# Reshaping a nanobody against a PucR family regulator

The target is a PucR family transcriptional regulator from Actinomycetes, possibly a single domain of it.

Target sequence: MSPSKDLLRTAEVFLDAGGVASIAAAHLHVHRTTLYYRLSRITETTGLDLQDGLDRLTLHLAIKAAKVCGYL

Starting nanobody: QVQLVESGGGLAKPGGSLRLSCVATGTTVRLGIVGWYRQAPGKDRELVAEINILGSTDYADSVKGRFTISRDDAKNAVYLQMSDLKSEDTAVYYCNIEVPPSGPDSPGHESYWGQGTRVTVSS

A model of the two together, with the target as the first chain:
Amino acid sequence: MSPSKDLLRTAEVFLDAGGVASIAAAHLHVHRTTLYYRLSRITETTGLDLQDGLDRLTLHLAIKAAKVCGYL
Amino acid sequence: QVQLVESGGGLAKPGGSLRLSCVATGTTVRLGIVGWYRQAPGKDRELVAEINILGSTDYADSVKGRFTISRDDAKNAVYLQMSDLKSEDTAVYYCNIEVPPSGPDSPGHESYWGQGTRVTVSS
């Protein structure tokens, strides 16, 4: 899987899990080090703080909208 | 080769302060989960403080409010500021980093330890 698809998948799974890292890591079948690394890349790329509820909503909505519109 | 070098340990009096440093080579502290552990004589090694890749920190109950973990990405170092030291804090303190084994997409992790730095708190 390409790095950008891994990051988007990771972001979606994390946000679908309500921001609970342990649930997201289990669903993705990765160790917490890999999960946190991918989340840090998402933060770097988007400028969003994934510990902030409004930033989570912004990213979550953007991902879902992109999928509905066929960009993903 | 990953190497963690602790420093800053020594002798302190109750109520005193020490600052431990952990400098990493062969890995990047920003890309791992870095923790301070301690092992007192006759006891198991225990987590004292941890800072994750997102910069969030976690502390053992016994040190909350007295110890602060921090990370300096430019110096590739992690620190433990210890204040209001107690005799119960006497231990060898170890730095640990957990990182993905082959880069950002690996599902697992690797764990590396420093040699330890001794902290003795006595009146």
């Amino acid at each position: 899987m390409s790095p950008s698809k891994d990051l988007l998948r990771t972001a979606e799974v994390f946000l679908d899990a309500g921001g609970v890292a342990s649930i997201a890591a289990a669903h993705l079948h990765v160790h917490r080090t890999t999960l946190y690394y991918r989340l840090s890349r998402i933060t770097e790329t988007t400028g969003l703080d994934l510990q902030d509820g409004l930033d989570r909503l912004t990213l979550h909505l953007a991902i879902k909208a992109a999928k509905v519109c066929g960009y993903l | 080769q990953v190497q963690l070098v602790e420093s800053g340990g020594g002798l302190a009096k109750p109520g005193g302060s020490l600052r431990l440093s952990c400098v990493a080579t062969g890995t990047t502290v920003r890309l791992g989960i870095v923790g301070w552990y301690r092992q007192a004589p006759g006891k198991d090694r225990e987590l004292v403080a941890e800072i994750n890749i997102l910069g969030s920190t976690d502390y053992a109950d016994s040190v909350k409010g007295r110890f602060t973990i921090s990370r300096d990405d430019a110096k590739n170092a992690v620190y433990l500021q210890m204040s209001d030291l107690k005799s119960e804090d006497t231990a060898v303190y170890y730095c640990n980093i957990e990182v993905p084994p082959s880069g950002p997409d690996s599902p697992g992790h690797e764990s590396y330890w420093g040699q330890g730095t001794r902290v003795t708190v006595s009146s």

The site centers on the target's helical stretch from R32 to E44 and its flanking loops, offering charged side chains and two tyrosines, Y36 and Y37. Nanobody residues are numbered sequentially, not by an antibody scheme.

Every structure and outcome here reflects a prediction model's view of the interface, not a laboratory measurement. Each mutant is compared with the template, the best design so far. Mutations are always in the nanobody.

## 1. L31->D and I53->G

This mutant ranks better and becomes the template. In CDR1, leucine only grazed the target's Y37, whereas aspartate rests against it and forms a salt bridge with the target's R41. In CDR2, glycine gives up isoleucine's packing against both target tyrosines. The new charge pair may help, but the two mutations share the credit.

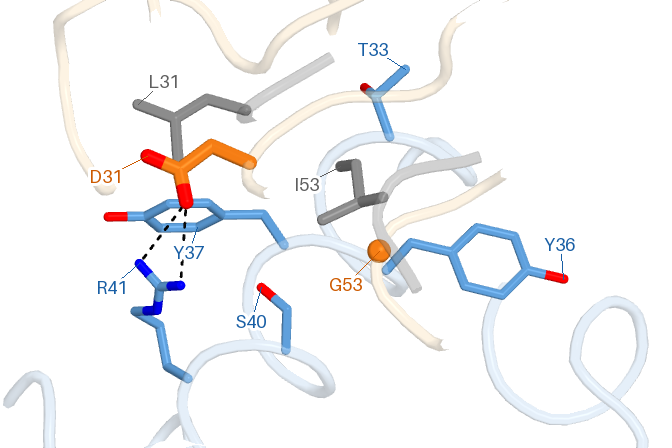
I53->G and L31->D near target Y36, Y37 and R41, with old side chains gray, new ones orange and target residues blue. The close-ups each come from a single predicted structure, whose polar contacts are dashed; the text counts only contacts that most of the models share.

## 2. G53->V and P100->F

The pair is far inferior by the score. The template's P100, in CDR3, lies against the target's T33 and Y37. The mutant cannot be placed with confidence, so crowding by either larger side chain is only a guess.

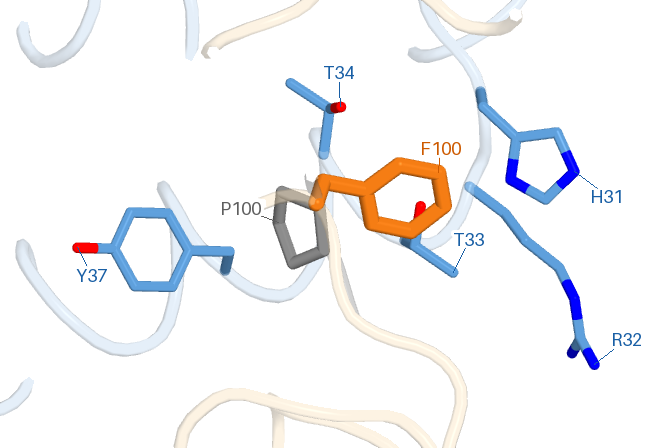
P100->F laid onto the template's pose, near target T33 and Y37.

## 3. R30->S and D31->S

With two serines in CDR1, the nanobody is expected to be a weaker binder. Its R30 loses a salt bridge to the target's E44, and its D31 loses one to R41. Relieving the like-charge approach of R30 to R41 apparently does not compensate.

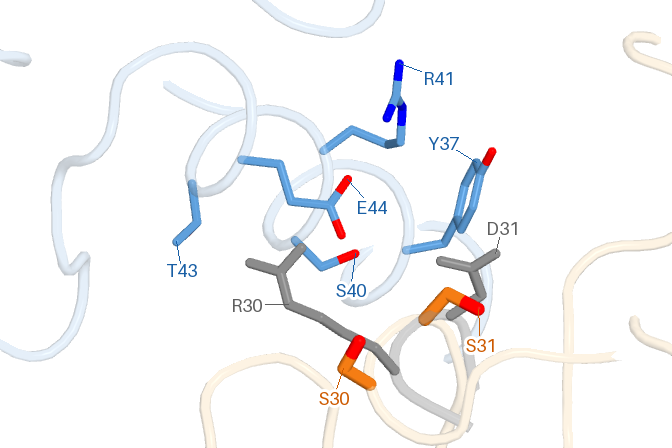
R30->S and D31->S near target Y37, R41 and E44.

## 4. N52->L

This CDR2 mutant ranks far worse. The template's asparagine sits against the target's Y36, while leucine yields no reliable pose. Though similar in size, leucine cannot hydrogen-bond through its side chain, which may matter here.

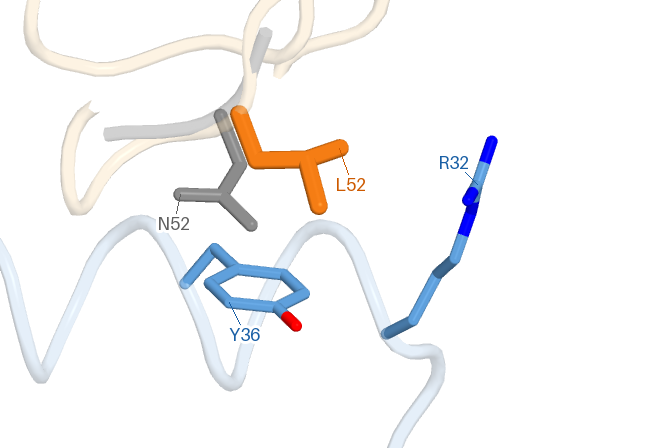
N52->L beside target R32 and Y36.

## 5. S106->N

The ranking is essentially unchanged, and the template stays. Serine makes a backbone hydrogen bond to the target's T34, while asparagine finds no lasting partner. That CDR3 bond may be dispensable, or its loss may be offset as the nanobody's D105 leaves the like-charged target D6.

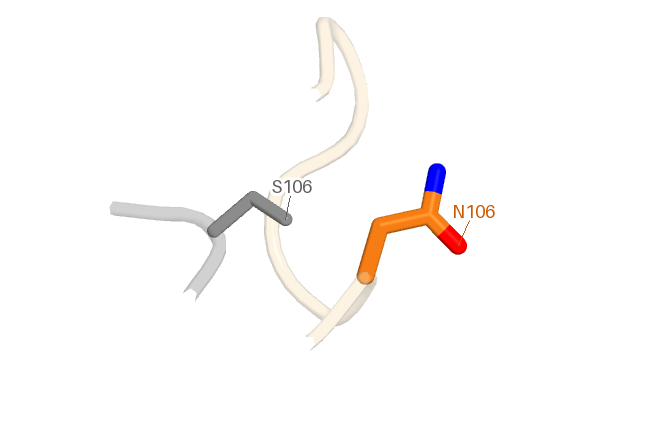
S106->N with the old nanobody laid onto the new pose, and no target residue close enough to draw.

## 6. D31->S and S56->D

A much weaker binder is expected from this pair. Serine 31 again forfeits the salt bridge to the target's R41. In CDR2, aspartate 56 still hydrogen-bonds to the target's Q51, but the backbone bonds to Q51 from nanobody positions 54 and 56 disappear. Either mutation could be costly.

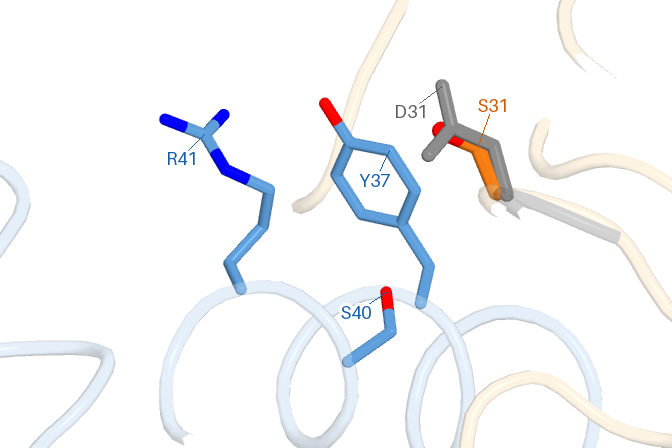
D31->S near target Y37, S40 and R41.

## 7. E98->N

The mutant is inferior by the score. Glutamate in CDR3 forms a salt bridge with the target's R32, whereas the shorter, neutral asparagine merely brushes T33. The lost charge pair is the likely cause.

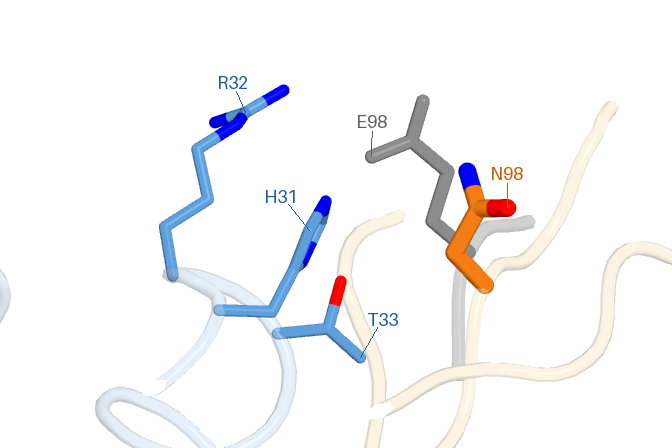
E98->N near target H31, R32 and T33.

## 8. D31->Y and G53->I

This combination ranks far worse and has no dependable pose to explain why. Both mutants that enlarge the nanobody's G53 have now lost their pose, which suggests a need for room. Each carries a second mutation, however, and the starting design accommodates I53.

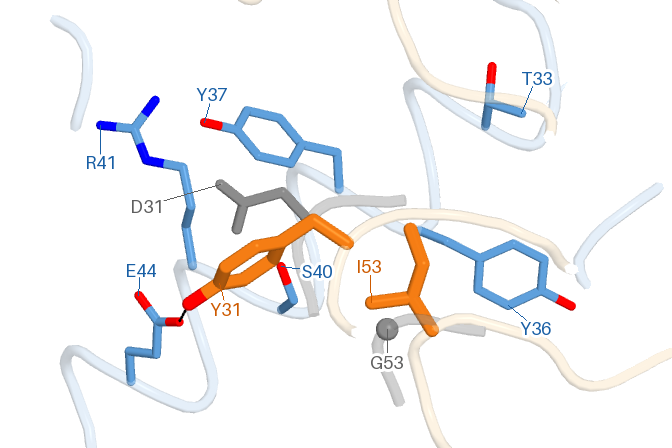
D31->Y and G53->I near target Y36, Y37 and R41.

## 9. L54->I

Isoleucine is expected to make a stronger binder, and this mutant becomes the template. Both isomers nestle against the target's Y36, L39 and L50, and a backbone hydrogen bond to Q51 is actually lost. The contacts do not explain the gain, though branching nearer the backbone might suit this hydrophobic patch.

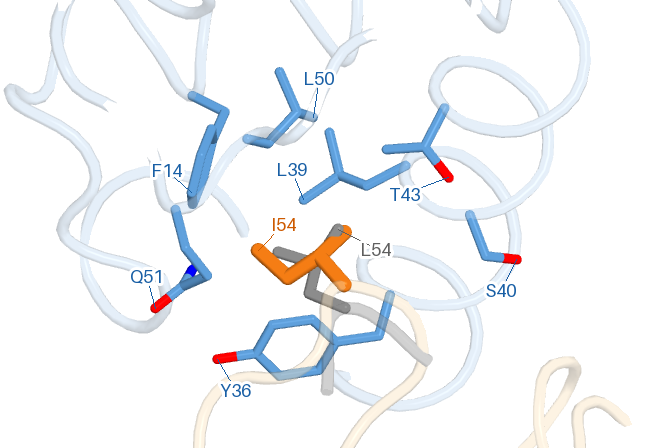
L54->I among target Y36, L39, L50 and Q51.

## 10. S56->L

This mutant ranks worse. Leucine touches the target's Q51 but cannot reproduce serine's hydrogen bond, and the nanobody's N52 loses its bond to Y36. These polar losses seem to outweigh a regained salt bridge between nanobody R30 and target E44.

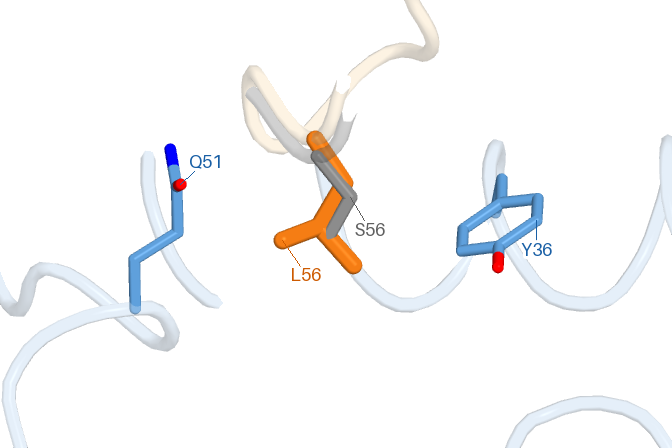
S56->L near target Y36 and Q51.

## 11. I54->L and H109->Y

By the score, the pair is inferior. Leucine additionally reaches the target's F14, but has already ranked below isoleucine. In CDR3, tyrosine keeps histidine's packing against the target's H31 and T33 while losing the hydrogen bond to H31. Its own effect cannot be separated from the reversion.

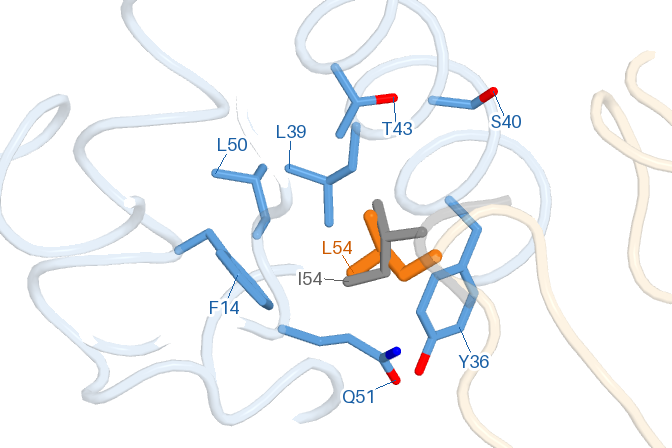
I54->L among target F14, Y36, L39 and L50.

## 12. I54->F

Phenylalanine is expected to give a far weaker binder. The ring adds contacts with the target's F14 and Q51, yet hydrogen bonds from nanobody R30 to target T43 and from N52 to Y36 vanish. Its bulk probably shifts the neighboring residues, so touching more need not mean fitting better.

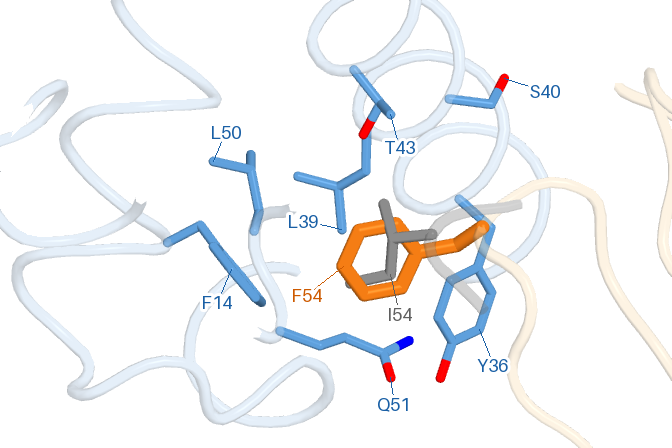
I54->F among target F14, Y36, L39, L50 and Q51.

## 13. G55->P and S56->N

The mutant ranks far worse. Position 55 still only skims the target's Q51, and asparagine retains a hydrogen bond to it, so the contacts offer little explanation. Proline may forbid a CDR2 backbone shape that glycine allows, though it is not tested alone.

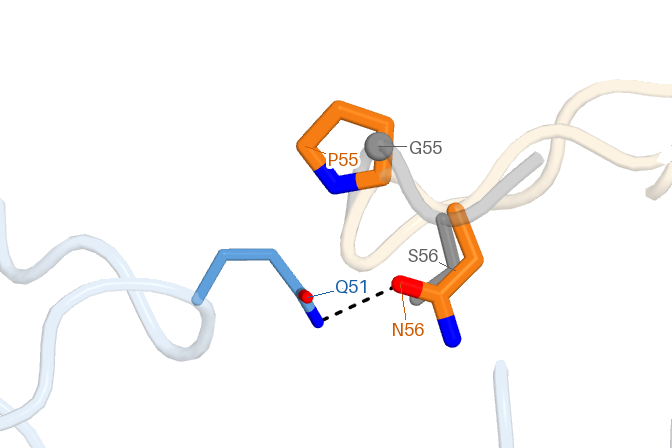
G55->P and S56->N beside target Q51.

## 14. D31->Y and P107->M

This pair is superior by the score and becomes the template. Tyrosine trades the salt bridge for a broad contact with the target's Y37, R41 and E44, plus a hydrogen bond to E44. In CDR3, proline hardly met the target's H31, whereas the longer methionine lies against H29 and V30. Either could drive the gain. Since Y31 fits here, suspicion in mutant 8 falls more on I53.

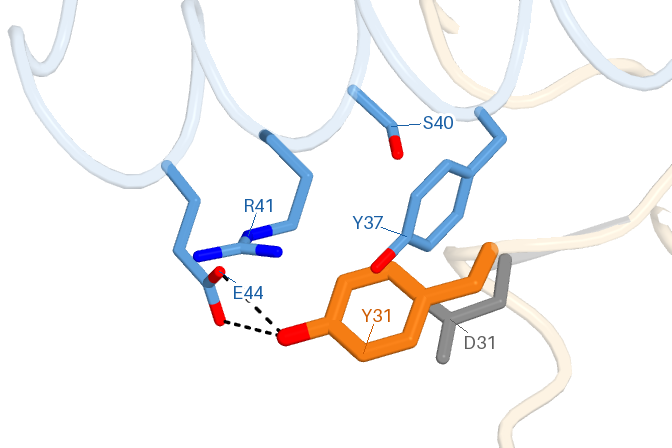
D31->Y near target Y37, R41 and E44.

## 15. Y31->F and I54->L

The result is expected to be a weaker binder. Phenylalanine covers much the same target surface but lacks the hydroxyl that bonds to E44, and the nanobody's G55 loses a backbone bond to the target's Q51. Leucine 54 is already disfavored, so the hydroxyl's value remains uncertain.

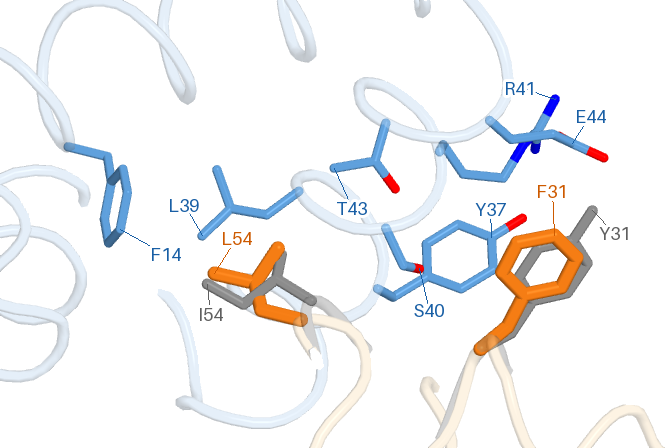
I54->L and Y31->F near target F14, Y37, L39 and E44.

## 16. I33->A and S106->G

These mutations rank far worse. The nanobody's I33, in CDR1, fits against the target's R32, T33 and Y36, and alanine keeps no steady contact. Glycine 106 gains backbone hydrogen bonds to the target's H31 and T34. Lost central packing is the likelier cause, although glycine may also loosen CDR3.

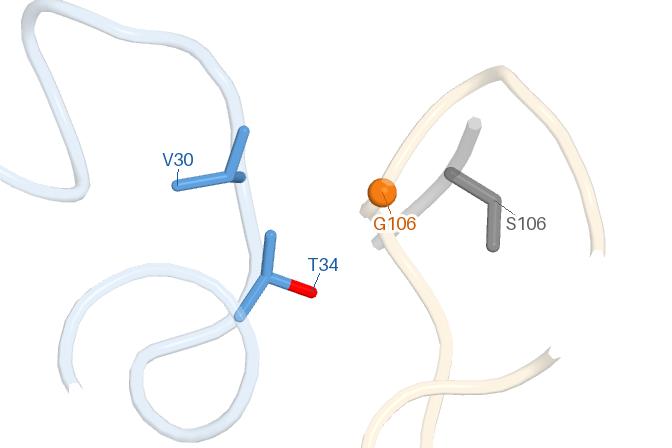
S106->G near target V30 and T34.

## 17. E50->D and N52->D

This CDR2 pair is inferior by the score. Aspartate 50 keeps the charge but, one carbon shorter, loses the salt bridge to the target's R32. Aspartate 52 preserves both packing and hydrogen bonding with the target's Y36. Insufficient reach at 50 is a plausible cause, though the added charge at 52 may contribute.

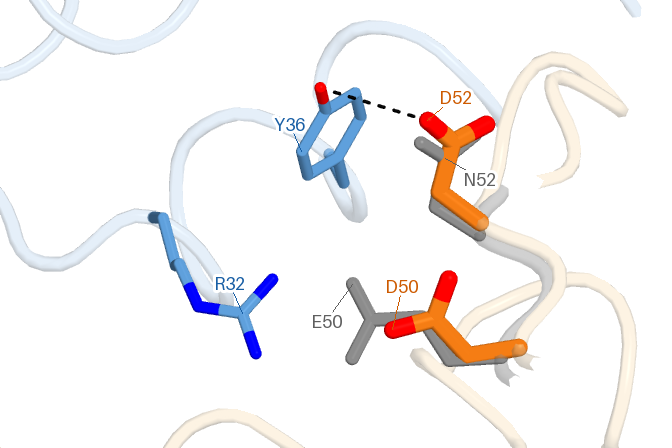
E50->D and N52->D near target R32 and Y36.

## The final design

Mutant 14 is the best overall, carrying L31->Y, I53->G, L54->I and P107->M. It ranks far better than the start, and its interface is predicted with confidence.

Final nanobody: QVQLVESGGGLAKPGGSLRLSCVATGTTVRYGIVGWYRQAPGKDRELVAEINGIGSTDYADSVKGRFTISRDDAKNAVYLQMSDLKSEDTAVYYCNIEVPPSGPDSMGHESYWGQGTRVTVSS

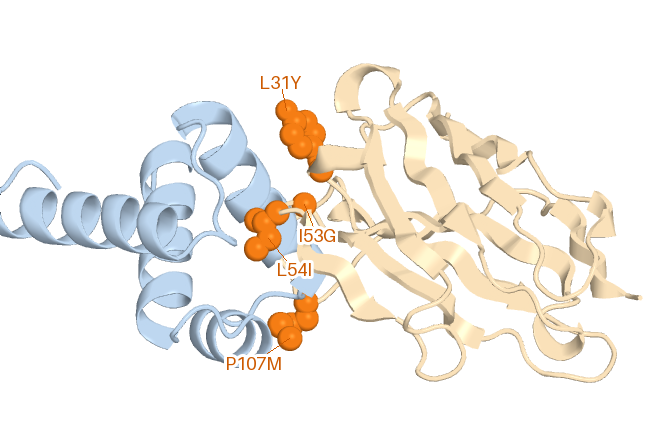
The final complex, with the target pale blue, the nanobody pale orange and side chains that differ from the start as orange spheres.

## What this target wants

The predictions favor two glutamates, nanobody E50 and E98, paired with the target's R32. Around the target's Y36, they favor hydrophobic I33, polar N52 and probably glycine at 53. For the patch formed by target Y36, L39 and L50, isoleucine at nanobody position 54 outranks leucine and phenylalanine. Next to it, G55 and S56 supply hydrogen bonds to the target's Q51.

At the edges, the preferred design places R30 and Y31 against the target's Y37 to E44 stretch, and M107 and H109 against its H29 to T33 stretch. Evidence for these four comes only from paired mutations.

The predictions argue against shortening the acids that reach the target's R32, putting leucine at nanobody positions 52 or 56, or placing an aromatic ring at 54. Less certainly, they disfavor shrinking I33, enlarging G53 and introducing proline at 55.